Interviewer: What is the target?

Designer: A protein from Mycoplasmopsis fermentans containing a type I restriction-modification DNA specificity domain. Its site centres on a long loop and the neighbouring helices. All structures and outcomes here are computed, not measured.

Interviewer: The target's sequence is: MIRINMEYKLKELGIFETGSTLIKKIGNFPAFGGNGIITYVNKWNVDEDAIIIGRVGANCGCVNITNKKSFVTDNALIFKPKEKNMARFYFYFLLHLNLNKFHIGSSQPLLTQGILGNIKINIPSLNKCQKISKILDNIDNQIERNNSMVQKLQSFEQALIFSKKWGANYAC

The starting antibody Fv is: VH: QVQLQQSGAELMKPGASVKISCKSTGYTFKSYNMEWIKQRPGHGLEWIGEILIEYDILNYNEKFKGKATFTADTSSNTAYMQLSSLTFEDSAVYYCARGGRSKKQKEEEYWGQGTSVTVSS VL: DIVMTQSPSSLSASLGGRVTITCKASQDIKHLIGWYQHRPGKGPRLLIHYGSKLSPGIPSRFSGGGSGRDYSFNISNLEPEDIATYYCLQLYNDKTFGGGTKLEIK

This is the structural model for those sequences.
């Protein structure tokens, strides 16, 4: 079987958007800054599987992905793949690239839509990338499930330790 | 000690192409972006675009796509801009500029001396 | 494309005085604005980064401010060396210069 890699600019594979000014009203939607969730608000501007890239300062080049409706602030850029089932592939690919290295700026790092959109990447055929993306989705779901169980077990262990310290005769 | 030395003035005819060079010394050439700026007589400054040399990432101002082409030669530490299909509106002084790099040190922008291009029949 | 509307196009002031130059962006640019000085016979020089941060070696009599779409640049204690054309530059999405402000000193 012949392996075929294709060269693309990122702007050919999806749309770059900027985040929005945050008007802080407490709610249930995660609000993403340049690197991860910074608060929870009552509005959203992206669906799940949006890729979030830190654009300025210490968070420049940080890559995150949404798991549900979320709000992205103007400290970040949003990459929305043309094919939504490609999101996990692009998330890990961009994370591997270490986007910080493409920054510009004299006093603090800056990533722009123009720089990001013109990054050239070599990837397998889009059909093969979609299959890889599905595998990564399954792996991420298993990791998330396992991490939740580890967190629950750690909380249980702390409760047991606290119970023993409270009273010598106390047992779970 | 950072220096950007541009090629000399060019007198060109409409329809021709010209290639402006920008030779860099005093820093690690490929670790910085190179920017290009146009200044027409009696007009302000216009940003033409930039090249991230290490990664060969080219970002053109939409107005200059098809007009300007950036290249760089890391063996000679020289950046180039080619202007194609010259018209009278391309008569200007053209600058290269090394952008700053985000570090905790005092990084400055450095500019070449400018290259005058005159397009006349 | 982001348009930067710079005002005034020229101004004249006395030594030791103060001037203010403004730029209005066609959209919110999140303080991603620089201010350049272009003196006759010299290349442009960046004075202010990211809205208000002084470049190395630039005296504090130069200052920048504003937010959203509306930004200002101030020079106090005007000196003869300040005779120049001043430009704002947005770097929020690509880069766009303002039209420039020519400063004369009487």
């Amino acid at each position: 079987m012949i392996r075929i890699n294709m060269e693309y600019k990122l702007k050919e594979l999806g749309i770059f958007e900027t985040g929005s000014t945050l008007i802080k009203k407490i709610g249930n939607f995660p609000a993403f800054g340049g690197n991860g969730i910074i608060t929870y608000v009552n509005k959203w501007n992206v669906d799940e599987d949006a890729i979030i890239i830190g654009r300025v300062g210490a968070n420049c080049g940080c890559v995150n992905i949404t798991n549900k409706k979320s709000f992205v602030t103007d400290n970040a850029l949003i990459f929305k793949p043309k094919e939504k089932n490609m999101a996990r592939f692009y998330f890990y690919f961009l994370l591997h690239l270490n986007l910080n290295k493409f920054h510009i700026g004299s006093s603090q790092p800056l990533l722009t839509q123009g720089i990001l959109g013109n990054i050239k990447i070599n990837i397998p055929s889009l059909n093969k990338c979609q299959k890889i993306s599905k595998i990564l989705d399954n792996i991420d779901n298993q990791i998330e499930r396992n991490n939740s169980m580890v967190q629950k077990l750690q909380s249980f262990e702390q409760a047991l330790i606290f119970s023993k310290k409270w009273g010598a005769n106390y047992a779970c | 000690q950072v220096q950007l030395q541009q090629s000399g003035a060019e007198l060109m005819k409409p329809g021709a192409s010209v290639k402006i060079s920008c030779k860099s010394t005093g820093y690690t050439f490929k670790s910085y972006n190179m920017e290009w700026i146009k200044q027409r007589p009696g007009h302000g400054l216009e940003w033409i675009g930039e090249i991230l040399i290490e990664y060969d990432i080219l970002n053109y101002n939409e107005k200059f796509k098809g007009k300007a082409t950036f290249t760089a030669d890391t063996s000679s530490n020289t950046a180039y801009m080619q202007l194609s299909s010259l018209t009278f509106e391309d008569s200007a002084v053209y600058y290269c500029a090394r952008g700053g790099r985000s570090k905790k040190q005092k990084e400055e922008e450095y500019w070449g001396q400018g290259t005058s291009v005159t397009v006349s029949s | 494309d982001i348009v930067m509307t710079q005002s005034p196009s020229s101004l004249s002031a006395s030594l030791g005085g103060r001037v203010t130059i403004t730029c209005k962006a066609s959209q919110d640019i999140k303080h991603l604005i620089g201010w350049y000085q272009h003196r006759p016979g010299k290349g442009p020089r960046l004075l202010i980064h990211y809205g208000s941060k002084l470049s190395p070696g630039i005296p504090s009599r130069f200052s920048g401010g504003g937010s959203g779409r509306d930004y200002s640049f101030n020079i106090s204690n005007l000196e003869p060396e300040d005779i120049a054309t001043y430009y704002c530059l947005q770097l929020y999405n690509d880069k766009t210069f303002g039209g420039g402000t020519k400063l004369e000193i009487k």

How do we name residues?

Designer: Numbering is sequential along each chain. H: marks the antibody's heavy chain and L: its light chain; target residues have no prefix. The template is the best design so far.

Interviewer: Does the mutant with H:L52I, H:I57V, H:R101N and L:N93S strengthen binding?

Designer: No, predicted binding gets far weaker. In the template, CDR-H2 residues H:L52 and H:I57 cover F102 and I115, while the other two positions only graze the target. Reshaping that hydrophobic pair may loosen the fit, but no reliable pose emerges to show it.

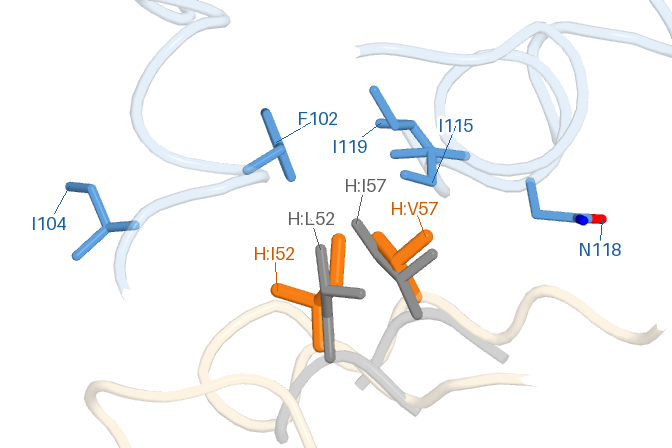
H:I57V and H:L52I near F102, I115 and I119, with old side chains gray, new ones orange and target residues blue. Each close-up shows one of several predicted models, with close polar atoms joined by dashes; the text follows the consensus of the predictions, so the two can differ.

Interviewer: True or false: H:L52F with L:K53E favors binding.

Designer: False; the pair is predicted to disfavor it strongly. Phenylalanine may be too bulky against F102 and I115, though L:K53E also reverses a charge near S107. The mutant's placement is too uncertain to say.

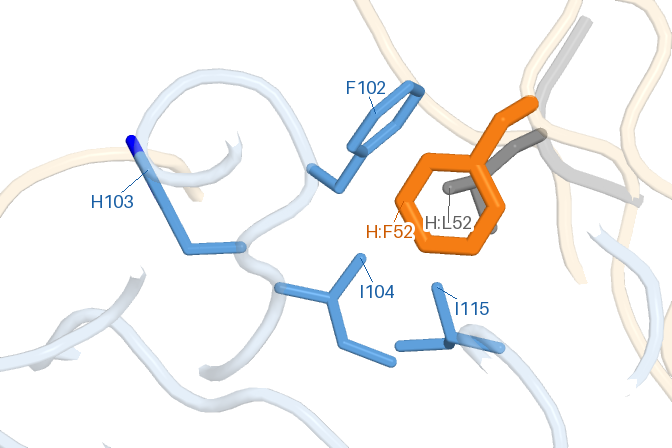
H:L52F beside F102 and I115.

Interviewer: Could you check whether H:I57W with L:L32T makes a stronger partner?

Designer: A much weaker one is predicted, with no dependable pose. H:I57 nestles among F102, I115, N118 and I119, where tryptophan may not fit. In CDR-L1, threonine offers L110 less hydrophobic surface than leucine does.

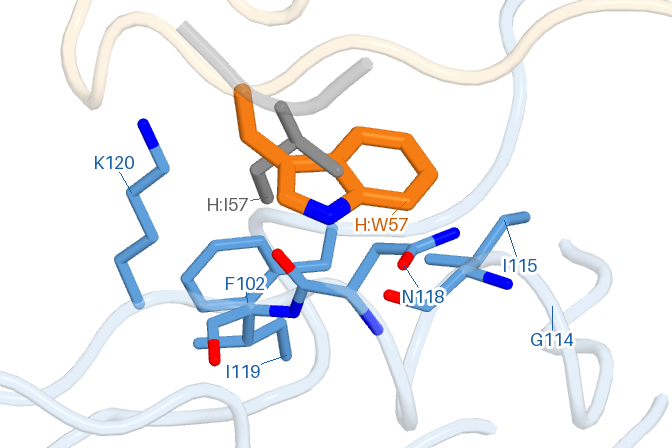
H:I57W among F102, I115, N118 and I119.

Interviewer: Say whether H:Y55R, H:L58I, H:R101K and L:L91P raise binding.

Designer: They don't; predicted binding falls sharply, and the docking is unresolved. H:Y55 lies against K101 and F102, so arginine could bring charge repulsion. Proline could distort CDR-L3 where L:L91 meets L110. The other two positions are peripheral.

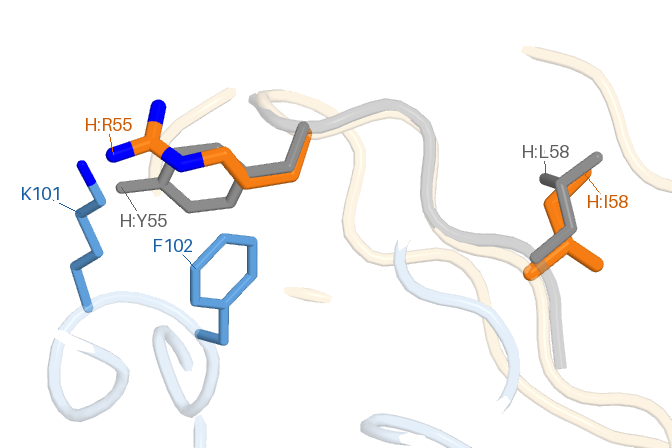
H:Y55R and H:L58I, with K101 and F102.

Interviewer: Do H:N59R and H:S102G damage the interface?

Designer: Yes, predicted binding suffers. Arginine keeps the G114 contact. In CDR-H3, however, H:S102 hydrogen-bonds to H103 and G105 and rests against Q108 and P109, whereas glycine only brushes the loop. Contacts with I115, S107 and L110 go too. I suspect the lost side chain and added flexibility, though neither edit is isolated.

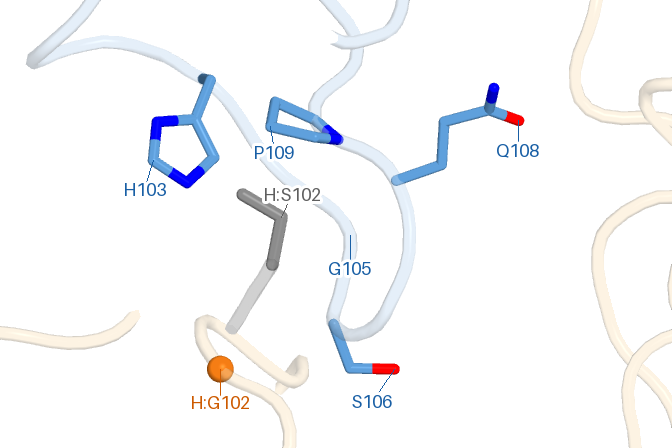
H:S102G beside H103, G105, Q108 and P109.

Interviewer: Do H:Y55N and H:I57Y strengthen binding?

Designer: No, it is predicted to get far weaker. Asparagine removes the ring covering K101 and F102, and tyrosine may crowd I115 and I119. Without a trustworthy pose, both remain inferences.

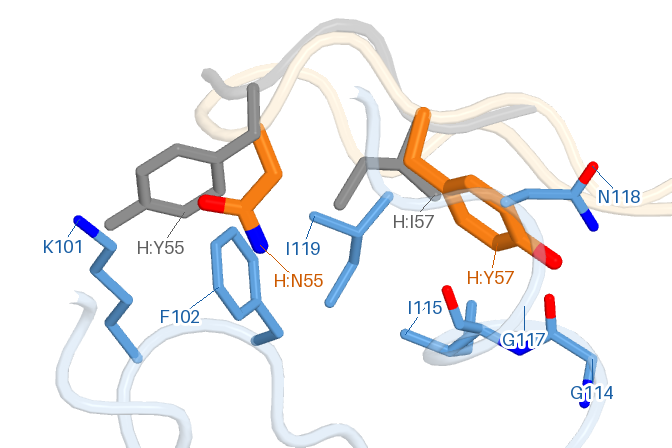
H:I57Y and H:Y55N laid onto the template's pose, near K101, F102, I115 and I119.

Interviewer: True or false: H:E50D, H:G100F, L:Y50T and L:N93S favor binding.

Designer: False; they strongly disfavor it in the prediction. H:E50 reaches I115, and L:Y50 in CDR-L2 leans on S107 and Q108, hydrogen-bonding to the latter's backbone. Both shrink, while a ring arrives near G105 and S106. With the pose undetermined, I can't single out a cause.

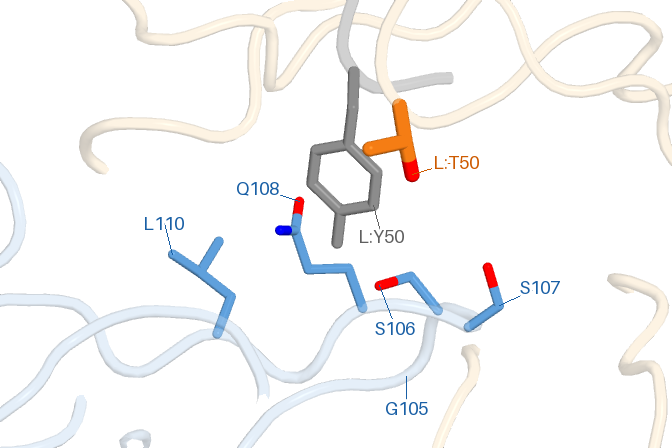
L:Y50T beside S107 and Q108.

Interviewer: Do H:N59D and H:G100V give the target a stronger partner?

Designer: No, a much weaker one is expected. Aspartate still touches G114. Valine gains S107 and a backbone hydrogen bond with G105, but the antibody shifts, and H:S102 loses its own G105 bond and its Q108 contact. The new contacts may merely displace useful ones.

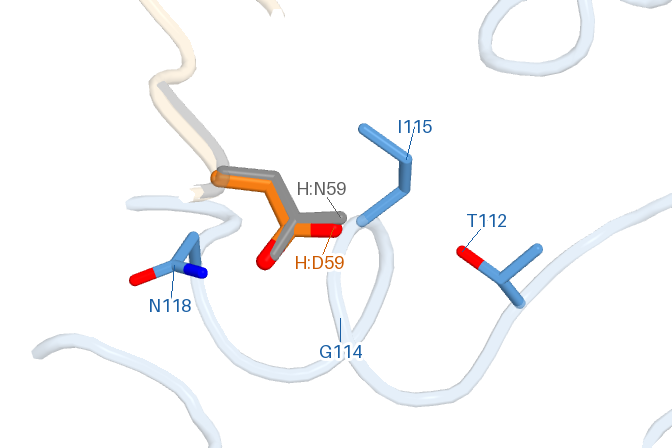
H:N59D near T112, G114 and I115.

Interviewer: Say whether H:L52S with L:L32I raises binding.

Designer: It doesn't; it greatly lowers predicted binding, leaving no credible pose. Small, polar serine probably covers F102 and I115 poorly, and isoleucine changes the shape presented to L110.

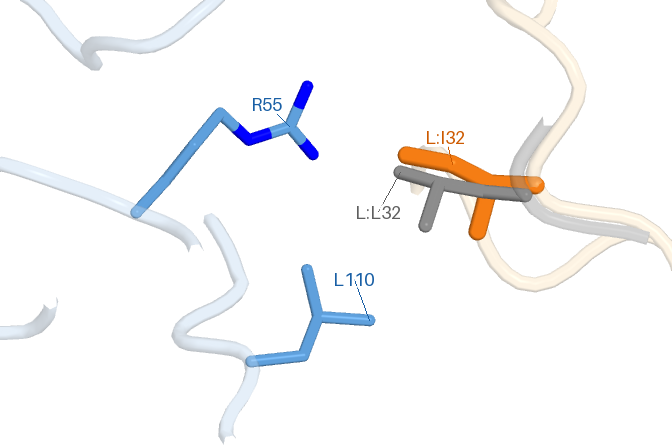
L:L32I near R55 and L110.

Interviewer: Do H:I57L and H:R101K damage the interface?

Designer: No, predicted binding holds about level. Leucine keeps isoleucine's partners, F102, I115, N118 and I119, and lysine skims the loop as arginine does. Preserving size and character seems tolerated here. The template stays.

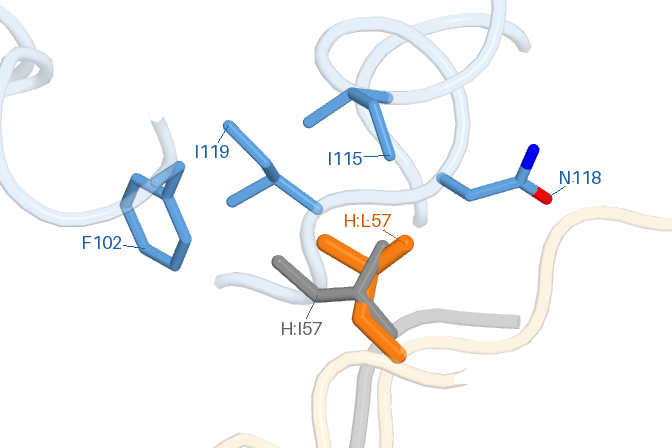
H:I57L among F102, I115, N118 and I119.

Interviewer: Do H:N33T, H:R101T, L:Y50S and L:Y92H strengthen binding?

Designer: No, predicted binding stays about the same, so the template is unchanged. Both threonines make only glancing contact. L:S50 gives up tyrosine's hold on S107 and Q108, while L:H92 loses T18 but adds a hydrogen bond to R55. H:S102 trades its G105 bond for one to K101. Gains and losses may cancel.

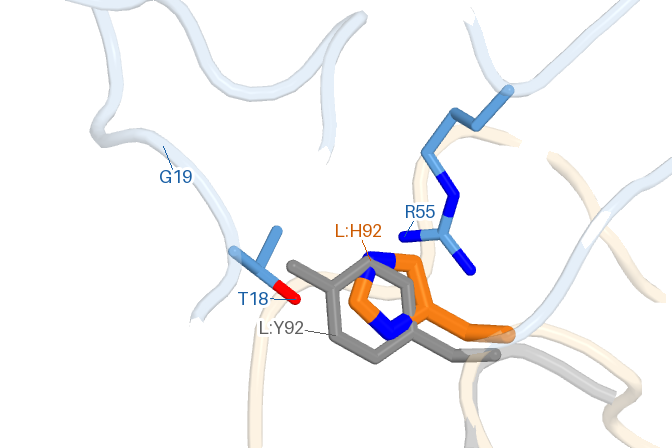
L:Y92H beside T18 and R55.

Interviewer: True or false: H:Y55M with H:S102M favors binding.

Designer: False; predicted binding is far worse. H:M55 still meets K101 and F102. H:M102 loses serine's hydrogen bonds and reaches toward C60, N100 and F102. The pose moves, and L:Y50 loses its Q108 bond. Methionine may be too long to sit against this loop.

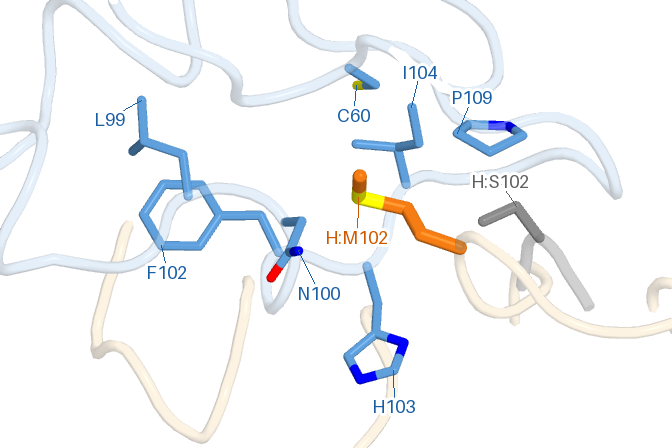
H:S102M near C60, N100, F102 and P109.

Interviewer: Could you check whether H:L52F, H:Y55F, H:S102T and L:Y50T make a stronger partner?

Designer: A far weaker one is predicted. The edits alter the packing on F102, add a branch beside H103 and remove the ring against Q108. No convincing pose remains to tell their effects apart.

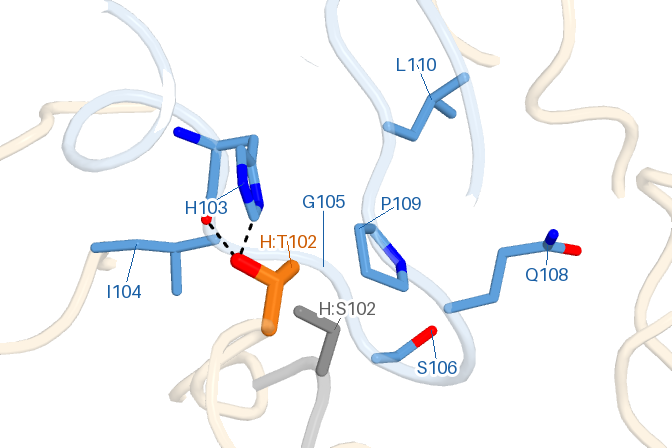
H:S102T beside H103, G105, Q108 and P109.

Interviewer: Say whether H:S102P with L:L32Y raises binding.

Designer: It does in the prediction, and this mutant becomes the template. Proline gives up serine's hydrogen bonds but lies along H103, G105, S106, S107 and P109, perhaps stiffening CDR-H3. L:Y32 keeps leucine's L110 contact, adds V56 and Q108, and hydrogen-bonds to the P109 backbone. L:N93 also bonds to R55, although L:H49 and L:Y50 release S107 and L:Y50 loses its Q108 bond. The two rings seem to suit the loop's shape, but they share the credit.

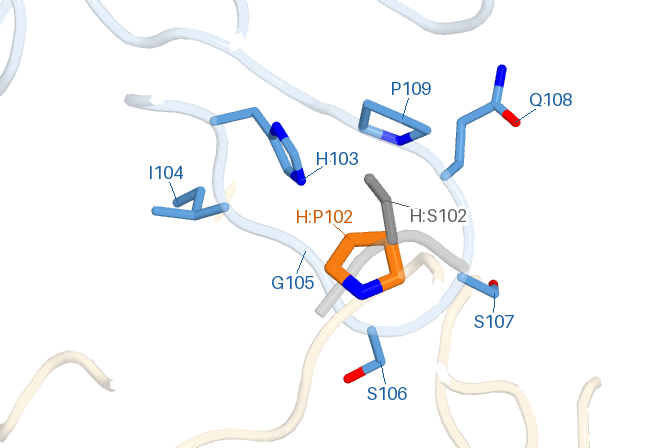
H:S102P along H103, G105, S106, S107 and P109.

Interviewer: Do H:G100L, L:L91I, L:Y92F and L:N93E damage that template's interface?

Designer: No, predicted binding benefits, and all four are kept. H:L100 rests on S106, where glycine hardly reached the loop, and L:I91 firms up a faint L110 contact. L:F92 loses tyrosine's bond to the D74 backbone but keeps R55 and L110. L:E93 turns asparagine's hydrogen bond with R55 into a salt bridge, lies against T112 and Q113, and bonds to the backbone of Q113 and G114. A carboxylate suits both arginine and backbone amides, though its individual share is unknown.

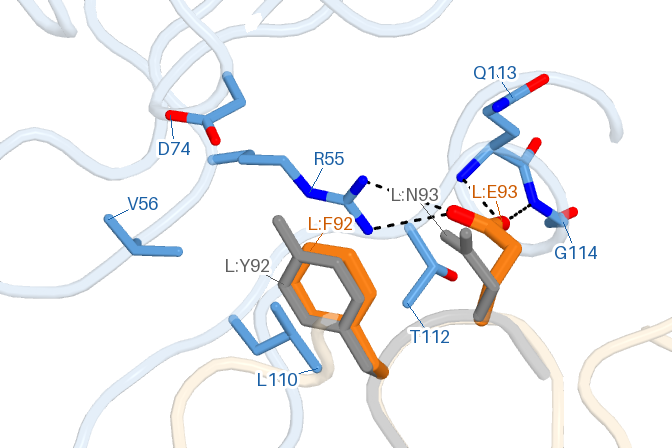
L:Y92F and L:N93E near R55, L110, T112, Q113 and G114.

Interviewer: Which design is best overall?

Designer: That mutant, carrying H:G100L, H:S102P, L:L32Y, L:L91I, L:Y92F and L:N93E. It is predicted to bind far better than the start, with a confidently modelled interface. Its sequence is: VH: QVQLQQSGAELMKPGASVKISCKSTGYTFKSYNMEWIKQRPGHGLEWIGEILIEYDILNYNEKFKGKATFTADTSSNTAYMQLSSLTFEDSAVYYCARGLRPKKQKEEEYWGQGTSVTVSS VL: DIVMTQSPSSLSASLGGRVTITCKASQDIKHYIGWYQHRPGKGPRLLIHYGSKLSPGIPSRFSGGGSGRDYSFNISNLEPEDIATYYCLQIFEDKTFGGGTKLEIK

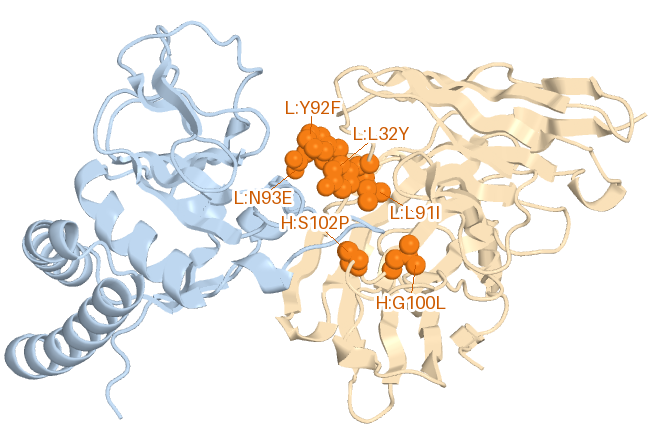
The final complex, target pale blue and binder pale orange, with side chains that differ from the start as orange spheres.

Interviewer: What does this target want from a binder?

Designer: The predictions favor hydrophobic cover over F102 and I115: leucine at H:52, tyrosine at H:55, and isoleucine or leucine at H:57. Along the H103 to L110 loop, they favor close packing from H:L100, H:P102, L:Y32 and L:I91. R55 suits a ring at L:92 and an acid at L:93, while H:D56 and L:K30 form salt bridges with K120 and D74.

They disfavor mutants that replace H:L52 or H:Y55, put large aromatics at H:57, or put glycine or methionine at H:102. Those edits all come with others, so each warning is tentative.